Target, the hydrogenase maturation factor HypA from a Saprospiraceae bacterium: MHELSIVLNILEIAEHQLKEHAGNKVDAIELEIGTMAGIEMDAFHFAWDAALPGSVLERCKLTIHSVDAKALCSECGYMYRMLEHYMACPACGSFRNSMIQGKELKVNSLEII
Starting binder, a nanobody: QVQLQESGGGLVQAGGSLRVSCAASGRTSSLEITAWFRQAPGKEREFLAAMSSSDWIYYGDSVRGRFTISRDYAKNSVDLQLDGLRPEDTAVYYCAAGVDYAGFGRAGSYDYWGQGTQVTVSS

The predicted pose of the binder on its target:
């Protein structure tokens, strides 16, 4: 499962940071997840619950910051919030765009004890 | 059947703070997520924050660092602390609750809604 692999990668990051800072456990973790990052939140939540018991992240406070997808229209330069993958520019009707944010998947911070 | 009741809205000067609270009653055992949205006149309903039944926290893009969601265990409520308020934060603030996490930032994914509480920020 894609989401389980993501959760396991987050766990590896946390374990590495504990070693580097001689910590015992993670008290809190903050993630940044784009609305177009290809992550199904029900599946992510299920994977989180399944993977973390007994780990360094067990019982840590989890905070997720959502990043709205935004596109820049290649034809007219209008910047707009992208609600779905195939959306016309509201200003000119073009489907040609480049996404400038909304695919984030990163650990913003860890609080180590 | 779930009923949601918001409280704590009102008039405040710019730079001030308010705490809005959401109490749920009825058959609440199926609720997995409680969220705060707001809607300013002429605008779409905007996701602010959500809290899961496991106390995991989700923040929308627009509220980065200014608003804080929490559970008040004494009142059994989900609260949103509104700090550093500006006139553009003037809106009706809505509590919503859902039975799953799908589309947690999407208003259409929520099964239950409160009537809203007005927050007005004067300059």
């Amino acid at each position: 499962m894609h989401e389980l692999s993501i959760v396991l990668n987050i766990l590896e990051i946390a374990e590495h940071q504990l070693k580097e800072h001689a910590g015992n456990k993670v008290d809190a973790i903050e993630l940044e997840i784009g609305t177009m990052a290809g992550i199904e939140m029900d599946a992510f939540h299920f994977a989180w619950d399944a993977a973390l018991p007994g780990s360094v992240l067990e019982r840590c406070k989890l905070t997720i910051h959502s990043v709205d997808a935004k596109a820049l229209c290649s034809e007219c330069g209008y910047m707009y919030r992208m609600l779905e993958h195939y959306m016309a520019c509201p200003a000119c009707g073009s489907f040609r765009n480049s996404m400038i944010q909304g695919k984030e998947l990163k650990v913003n911070s860890l609080e180590i004890i | 059947q779930v009923q949601l009741q918001e409280s704590g809205g009102g008039l405040v000067q710019a730079g001030g703070s308010l705490r809005v609270s959401c109490a749920a009653s009825g058959r609440t055992s199926s609720l997995e997520i409680t969220a705060w949205f707001r809607q300013a006149p002429g605008k779409e309903r905007e996701f602010l924050a959500a809290m899961s039944s496991s106390d995991w926290i989700y923040y929308g893009d627009s509220v980065r660092g200014r608003f804080t969601i929490s559970r008040d265990y004494a009142k059994n409520s989900v609260d949103l602390q509104l700090d550093g308020l500006r006139p553009e934060d003037t809106a009706v603030y809505y509590c919503a609750a859902g039975v799953d996490y799908a589309g947690f930032g999407r208003a259409g994914s929520y099964d239950y809604w409160g009537q809203g509480t007005q927050v007005t920020v004067s300059s």

HypA proteins help deliver nickel to hydrogenase enzymes. Residues are numbered sequentially along each chain shown. The site combined a target helix carrying Met41, Asp42 and His45 with a strand running from Leu62 to Val67. In the starting design, the nanobody's second binding loop (CDR2) lay along both: Trp56 and Tyr58 reached the helix, while Ile57 and Tyr59 paired backbone to backbone with the strand. The third loop (CDR3) met the helix through Tyr101, Ala102 and Phe104. Beside CDR2, the binder's framework Arg64 formed a salt bridge with target Glu32, and its Asp61 sat near target Asp68, a like charge.

All structures and binding effects described here were computed, not measured; they are plausible, but remain predictions.

## Trial 1: Tyr59 to Arg, Tyr101 to Asp, Ala102 to Lys

In the baseline, here the starting design, Tyr59 lay against target Thr63 and His65 and shared backbone hydrogen bonds with Ile64 and Ser66. In CDR3, Tyr101 and Ala102 each made a backbone hydrogen bond to target Asp42, and Tyr101 also rested on Asp42 and His45.

On this prediction, the three edits together would make binding far weaker, and the baseline stood. The model gave no reliable placement for the variant, so its new contacts cannot be read. Putting a negative charge at 101, close to target Asp42, may have contributed through repulsion.

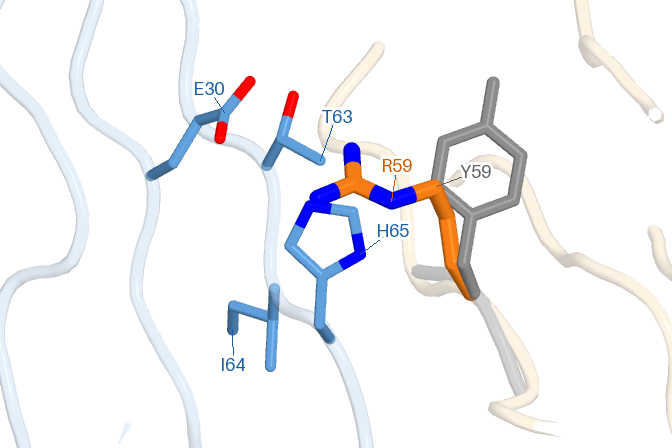
Close-up of Tyr59 to Arg, the variant laid onto the earlier design's pose, with the old side chain gray, the new one orange and target residues Glu30, Thr63, Ile64 and His65 blue. In every panel, a dashed line is a polar contact in that particular model; the description keeps to bonds found in a majority of the models.

## Trial 2: Trp56 to Thr, Tyr101 to Leu, Phe104 to Tyr

Trp56 in CDR2 covered target His45, Trp48, Asp49 and Leu62. Tyr101 touched Asp42 and His45 and held its backbone bond to Asp42, while Phe104 sat on Met41.

Judged against the baseline, the trio was predicted to confer improved binding to the target, and all three edits were carried forward. Thr56 kept only His45 and Leu62. Leu101 retained the backbone bond and its contact with His45, and Tyr104 stayed on Met41. Contacts became fewer, so they do not explain the gain, nor can it be assigned to one edit.

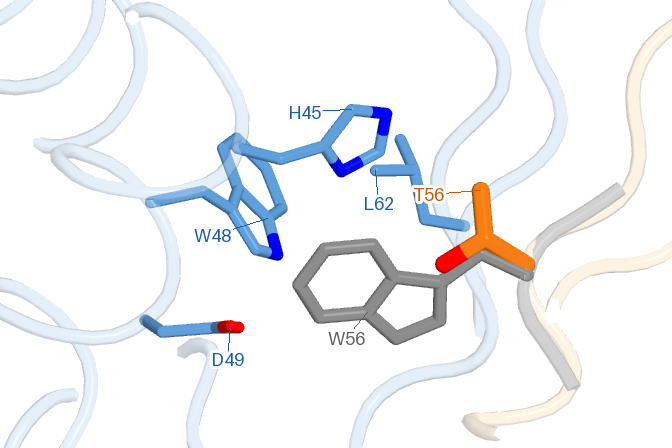
Close-up of Trp56 to Thr, with target residues His45, Trp48, Asp49 and Leu62.

## Trial 3: Ile57 to Ala, Asp100 to Ser, Gly105 to Leu

Ile57 paired through its backbone with target Leu62 and Ile64 and rested its side chain on Thr63. Asp100 in CDR3 lay near target Asp42, a like charge, and Gly105 had no steady target contact.

For this combination, the model expected binding to fall by a large margin, so the baseline was kept. No trustworthy arrangement of the complex emerged. Alanine offers less nonpolar surface than isoleucine, which may be part of the reason, though the edits were not separated.

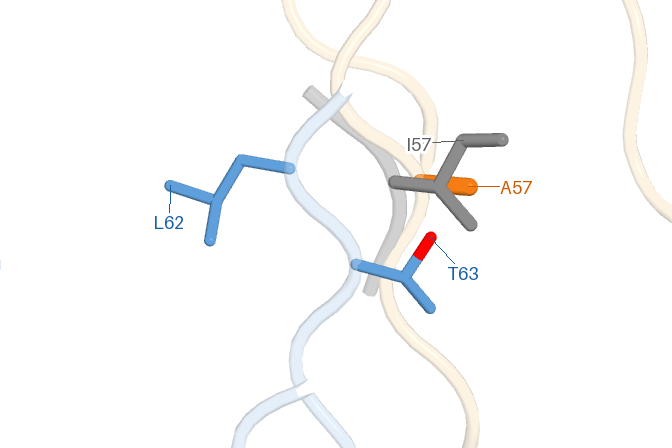
Close-up of Ile57 to Ala, the variant laid onto the earlier design's pose, with target residues Leu62 and Thr63.

## Trial 4: Glu32 to Lys, Asp100 to Lys

Glu32 of the binder, in its first loop (CDR1), made no steady target contact. Asp100 still sat close to the like-charged target Asp42.

In terms of predicted binding, the pair was an improvement over the baseline, and both edits were carried forward. Lys32 formed a salt bridge with target Asp42, while Lys100 only grazed it. Leu101 now lay against Met41 and Asp42 as well, although Tyr58 no longer rested on His45. Replacing two negative charges with positive ones near an aspartate probably eased repulsion and added attraction.

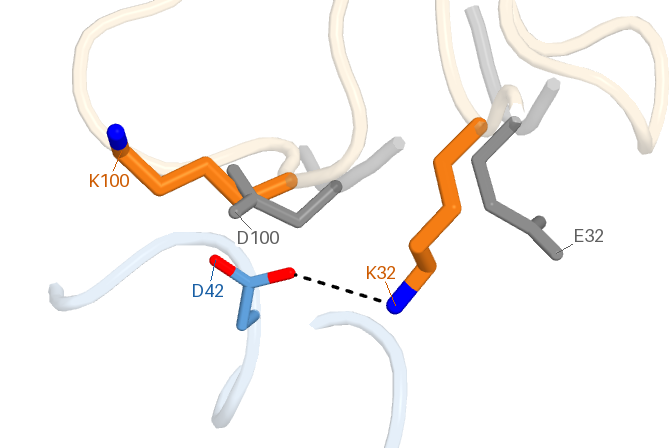
Close-up of Asp100 to Lys and Glu32 to Lys, with target residue Asp42.

## Trial 5: Ile57 to His, Tyr58 to Ile, Ala102 to Tyr

Ile57 held its strand pairing and its contact with Thr63. Tyr58 lay on target Met41 and Ile64 and hydrogen-bonded to His45, and Ala102 kept its backbone bond to Asp42.

With these three edits, the predicted affinity of the binder for the target fell far, and none was adopted. His57 kept the backbone pairing and touched Lys61 and Thr63; Tyr102 kept its backbone bond. Ile58 reached only Ile64. Losing the aromatic ring at 58 may have mattered, but other contacts survived or appeared, leaving the size of the drop partly unexplained.

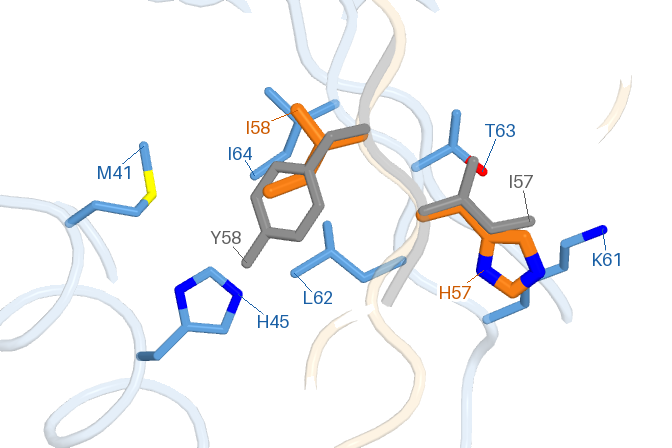
Close-up of Ile57 to His and Tyr58 to Ile, with target residues Met41, His45, Lys61, Leu62, Thr63 and Ile64.

## Trial 6: Thr56 to Trp, Leu101 to Pro, Ser109 to Gly

Thr56 touched target His45 and Leu62. Leu101 rested on Met41, Asp42 and His45 with a backbone bond to Asp42, while Ser109, also in CDR3, had no steady contact.

On this prediction, the combination would make binding weaker, and the baseline was retained. Trp56 recovered the broad contact with His45, Trp48, Asp49 and Leu62, but Pro101 merely brushed Asp42 and His45, and the salt bridge from Lys32 disappeared. Proline's smaller, more rigid side chain was probably a poor substitute for leucine; the share owed to Trp56 is unknown.

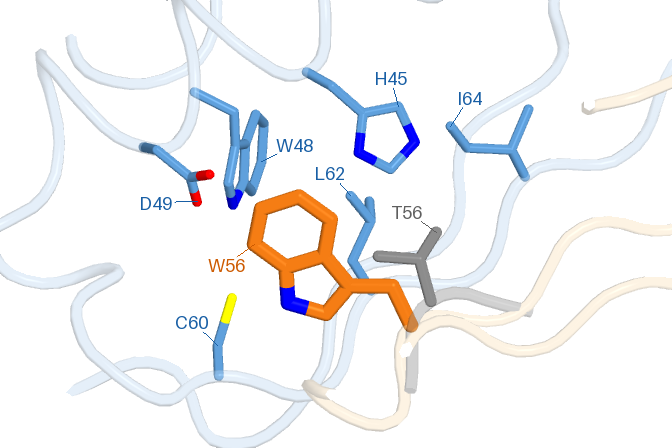
Close-up of Thr56 to Trp, with target residues His45, Trp48, Asp49, Cys60, Leu62 and Ile64.

## Trial 7: Asp55 to Tyr

Asp55, in CDR2, came only marginally within reach of target Leu62.

Judged against the baseline, this single edit was predicted to confer diminished binding to the target, and Asp55 stayed. Tyr55 found no steady contact at all. A large aromatic side chain with no partner on the target probably brought no benefit, but the contacts do not show why binding should worsen.

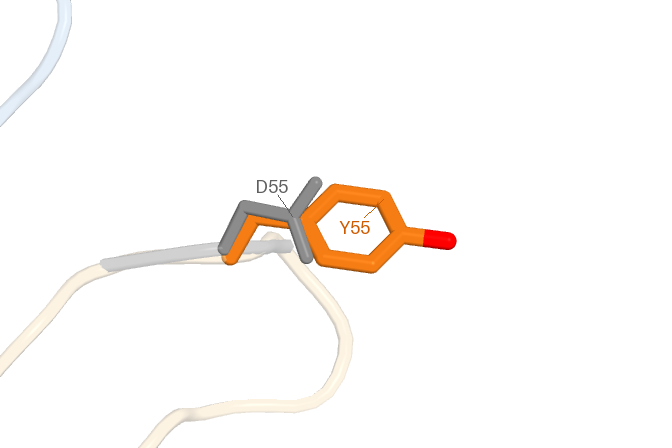
Close-up of Asp55 to Tyr, with no target residue close enough to be drawn.

## Trial 8: Tyr58 to Gly

Tyr58 lay against target Met41 and Ile64 and hydrogen-bonded to His45.

For this edit alone, the model expected binding to fall sharply, so Tyr58 remained in the baseline. The complex could not be placed with any certainty. Glycine has no side chain to cover Met41 and Ile64, the likeliest reason for the loss.

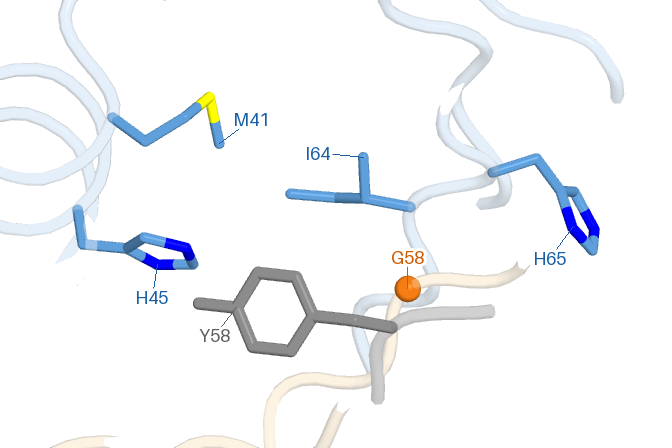
Close-up of Tyr58 to Gly, with target residues Met41, His45, Ile64 and His65.

## Trial 9: Lys32 to Ala, Leu101 to Val, Ala102 to Leu

Lys32 held its salt bridge with target Asp42. Leu101 covered Met41, Asp42 and His45, and both it and Ala102 made backbone bonds to Asp42.

In terms of predicted binding, the three edits were a long step backward from the baseline, which was left unchanged. The modelled pose was too uncertain to reveal new contacts. Alanine at 32 carries no charge to attract Asp42, which may have contributed.

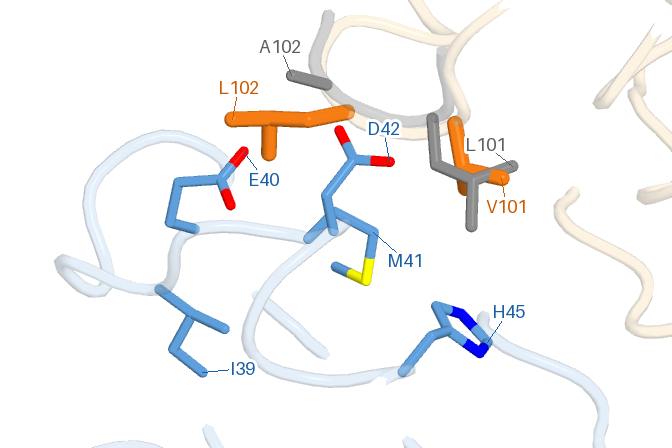
Close-up of Ala102 to Leu and Leu101 to Val, the variant laid onto the earlier design's pose, with target residues Ile39, Glu40, Met41, Asp42 and His45.

## Trial 10: Tyr58 to Asn, Tyr59 to Phe, Tyr104 to Lys

Tyr58 bridged Met41, Ile64 and His45 as before. Tyr59 covered Thr63 and His65 while pairing with the strand, and Tyr104 rested on Met41 and Ser66.

With this set, the predicted affinity of the binder for the target fell far, and the baseline carried on. Again the contacts could not be assigned dependably. Asparagine is polar and lacks a ring, so it was probably a poor cover for Met41 and Ile64, but the effects of the other two edits cannot be told apart from it.

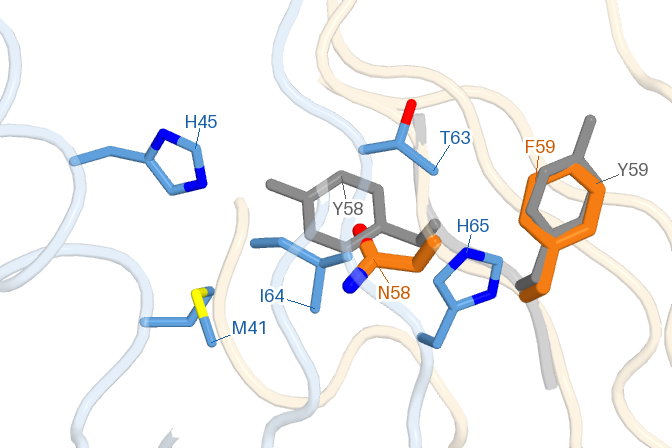
Close-up of Tyr59 to Phe and Tyr58 to Asn, the variant laid onto the earlier design's pose, with target residues Met41, His45, Thr63, Ile64 and His65.

## Trial 11: Thr56 to Phe, Ile57 to Met, Tyr104 to Met

Thr56 met His45 and Leu62, Ile57 paired with the strand and touched Thr63, and Tyr104 lay on Met41 and Ser66.

On this prediction, the three edits would make binding far weaker, and none was kept. Phe56 gained Trp48, and Met57 preserved the backbone pairing but lost Thr63. Met104 exchanged Ser66 for His45. Elsewhere, Leu101 lost Met41 and Asp42, and the Lys32 salt bridge broke. The added bulk at 56 may have disturbed its neighbors.

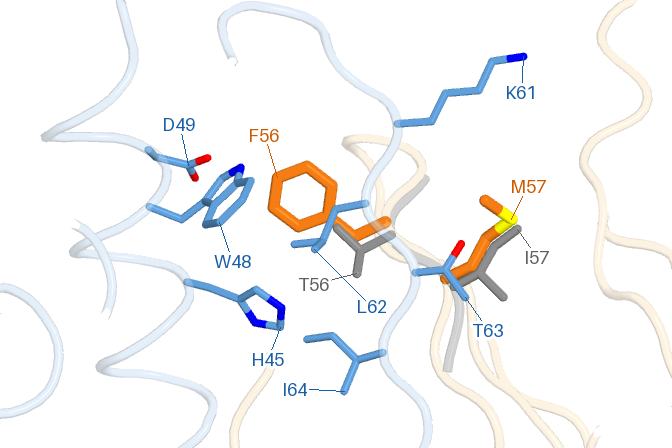
Close-up of Thr56 to Phe and Ile57 to Met, with target residues His45, Trp48, Asp49, Lys61, Leu62, Thr63 and Ile64.

## Trial 12: Ile57 to Val, Tyr59 to Gly, Leu101 to Val

Ile57 and Tyr59 supplied the backbone pairing with the target strand, their side chains resting on Thr63 and, for Tyr59, His65. Leu101 covered the helix at Met41, Asp42 and His45.

Judged against the baseline, the combination was predicted to confer greatly diminished binding to the target, and it was set aside. Its pose was unreliable. All three replacements were smaller, and glycine in particular removed the side chain that had covered Thr63 and His65, a plausible cause.

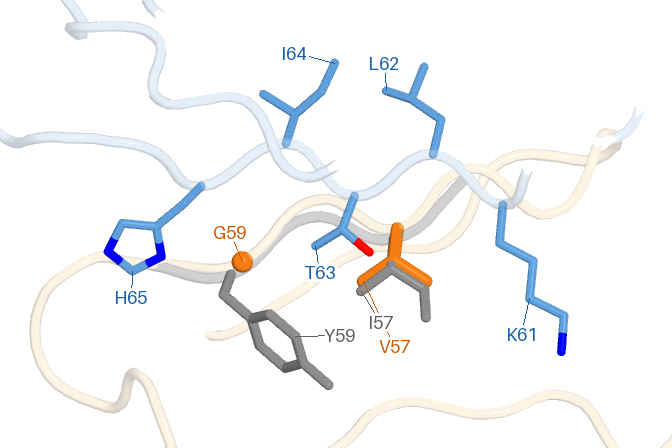
Close-up of Tyr59 to Gly and Ile57 to Val, with target residues Lys61, Leu62, Thr63, Ile64 and His65.

## Trial 13: Tyr58 to Ser, Leu101 to Phe

Tyr58 lay on Met41 and Ile64 with its hydrogen bond to His45. Leu101 touched Met41, Asp42 and His45 and bonded to Asp42 through its backbone.

For this pair, the model expected binding to fall by a wide margin, so the baseline held. Ser58 scarcely reached Ile64. Phe101 kept Asp42 and His45 but lost Met41 and the backbone bond; Ala102's backbone bond and the Lys32 salt bridge also vanished. Serine was probably too small to replace the aromatic ring.

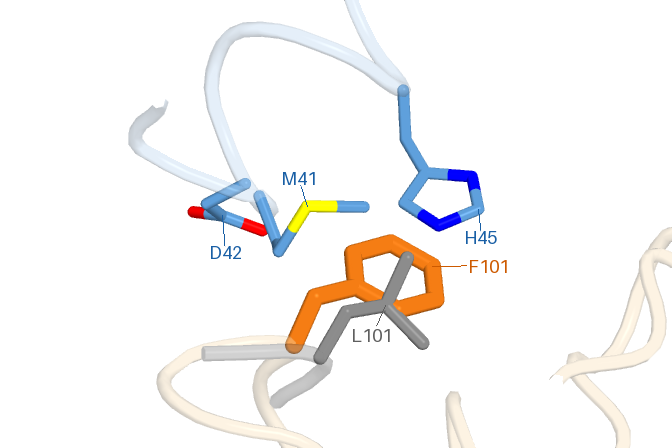
Close-up of Leu101 to Phe, with target residues Met41, Asp42 and His45.

## Trial 14: Ile57 to Phe, Leu101 to Phe

Ile57 joined the strand pairing and touched Thr63, while Leu101 made its usual contacts with Met41, Asp42 and His45.

In terms of predicted binding, the two edits were a large step backward from the baseline, and neither was adopted. Phe57 kept the pairing and touched Lys61 and Thr63. Phe101 retained only Asp42, without the backbone bond, and the Lys32 salt bridge was lost. Phenylalanine is bulkier than either original residue and may have fitted less well.

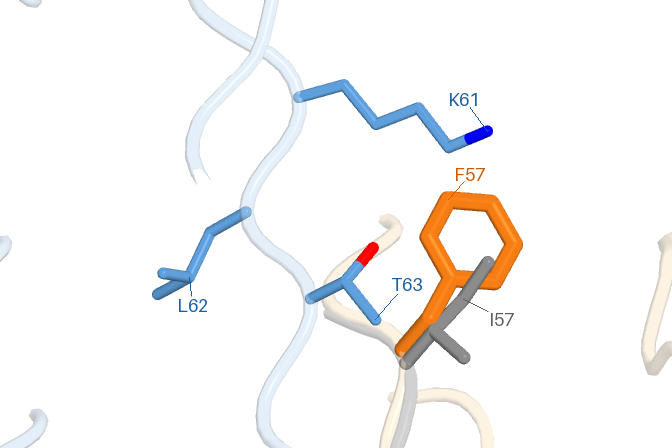
Close-up of Ile57 to Phe, with target residues Lys61, Leu62 and Thr63.

## Trial 15: Tyr58 to Phe

Tyr58 rested on target Met41 and Ile64 and hydrogen-bonded to His45.

With this single edit, the predicted affinity of the binder for the target rose, and Phe58 entered the baseline. It stayed on Met41 and Ile64 but gave up the bond to His45, which Thr56 now made instead. The Lys32 salt bridge was also absent, so it was not essential to the gain. Phenylalanine keeps the ring without the polar hydroxyl, which probably suits a nonpolar patch better.

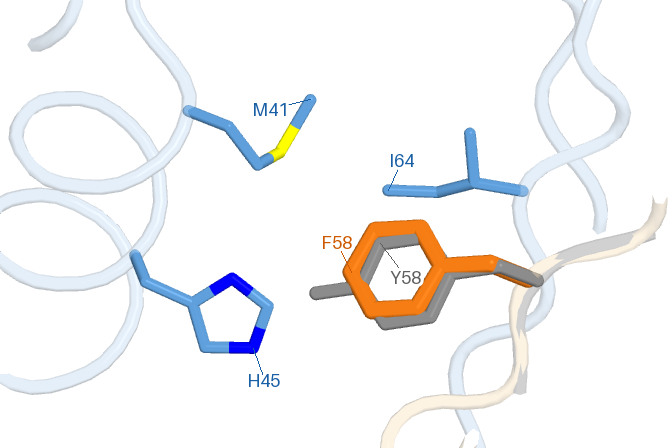
Close-up of Tyr58 to Phe, with target residues Met41, His45 and Ile64.

## Trial 16: Asp55 to Ser, Tyr104 to Pro

Asp55 grazed Leu62, and Tyr104 rested on Met41 and Ser66.

On this prediction, the pair would make binding far weaker, and the baseline stayed in place. Ser55 did no more than Asp55 had. Pro104 kept Met41 but lost Ser66, and Leu101 no longer touched Met41 or Asp42. Proline has neither tyrosine's ring nor its hydroxyl, a possible reason for the loss.

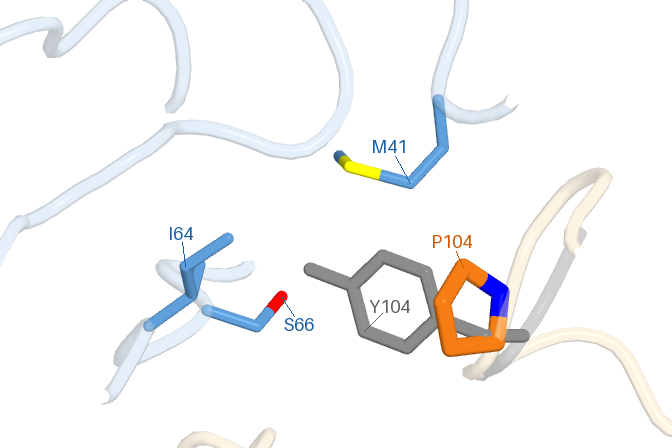
Close-up of Tyr104 to Pro, with target residues Met41, Ile64 and Ser66.

## Trial 17: Leu101 to His, Ala102 to Arg

Leu101 covered Met41, Asp42 and His45, and both residues made backbone bonds to Asp42.

Judged against the baseline, the two edits were predicted to confer much poorer binding to the target, and they were dropped. His101 touched only His45. Arg102 kept its backbone bond and lay against Asp42, yet Thr56 lost its bond to His45, Phe58 lost Met41, and Asp61 lost a hydrogen bond to the backbone of target Asp68. Histidine is more polar than leucine and probably suited Met41 less.

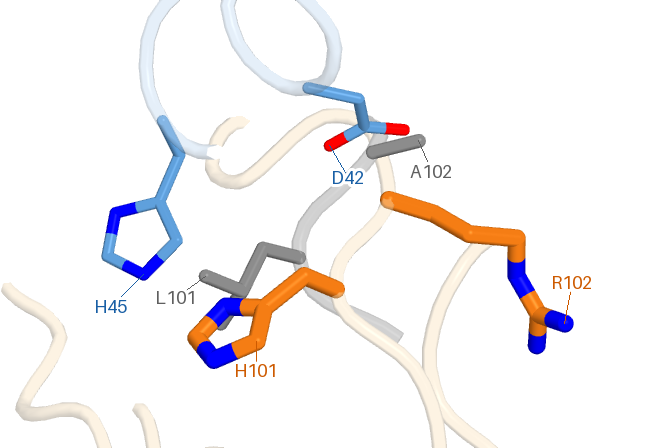
Close-up of Leu101 to His and Ala102 to Arg, the old binder laid onto the new pose, with target residues Asp42 and His45.

## Trial 18: Ser54 to His

Ser54, in CDR2, made only a glancing contact with target His45.

For this edit, the model expected binding to hold at about the same level, and the baseline kept Ser54. His54 skimmed Asp49 instead. One marginal contact replaced another, which fits the lack of change.

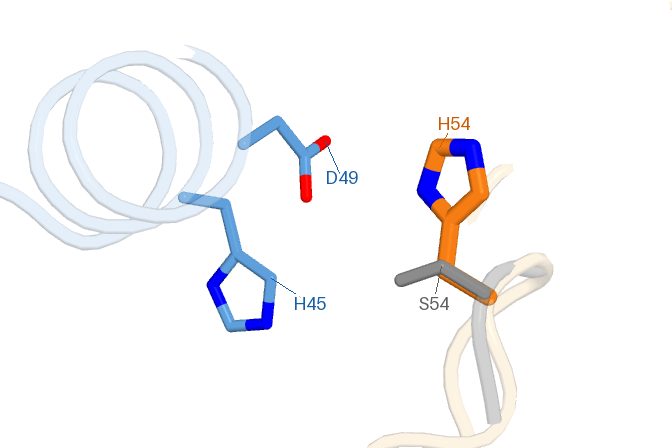
Close-up of Ser54 to His, with target residues His45 and Asp49.

## Final design

The overall best was the design reached in Trial 15. It carried Glu32 to Lys, Trp56 to Thr, Tyr58 to Phe, Asp100 to Lys, Tyr101 to Leu and Phe104 to Tyr, and was predicted to bind far better than the starting design.

Final binder: QVQLQESGGGLVQAGGSLRVSCAASGRTSSLKITAWFRQAPGKEREFLAAMSSSDTIFYGDSVRGRFTISRDYAKNSVDLQLDGLRPEDTAVYYCAAGVKLAGYGRAGSYDYWGQGTQVTVSS

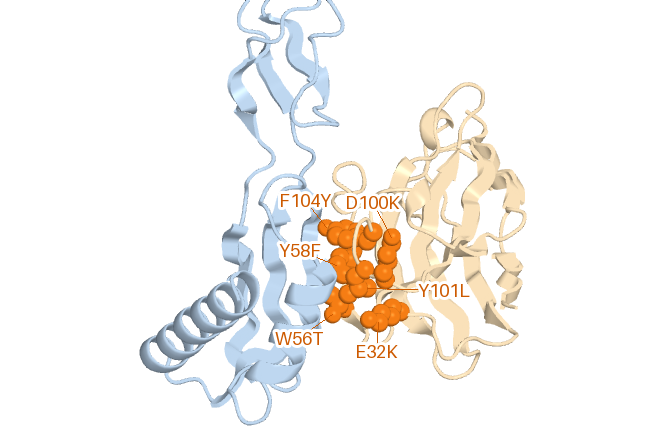
The whole final complex, with the target pale blue, the binder pale orange and the side chains that differ from the start shown as orange spheres.

## What this target wants from a binder

The predictions favored a CDR2 that pairs with the target strand and a CDR3 that caps its helix. Position 58 gave the clearest lesson: an aromatic ring over Met41 and Ile64, with phenylalanine preferred to tyrosine and glycine strongly disfavored, each tested alone. Position 57 favored isoleucine and 59 tyrosine; every replacement accompanied a large predicted loss, though always alongside other edits. At 56, small, polar threonine did better than tryptophan or phenylalanine, again only in combinations.

In CDR3, leucine suited 101, where it covered Met41, Asp42 and His45, and tyrosine suited 104. Alanine at 102 went with a backbone bond to Asp42, and no larger residue there appeared in an improved design. These preferences also come from combined edits.

Near target Asp42, lysines at 32 and 100 were favored as a pair over acidic residues, although the salt bridge from Lys32 was not always present. Framework Arg64, opposite target Glu32, was never varied and is sensibly kept. The designs to avoid are those that strip the ring from 58, add negative charge near Asp42, or place a bulky tyrosine at 55, where it found no partner. Position 54 seemed tolerant, at least of histidine.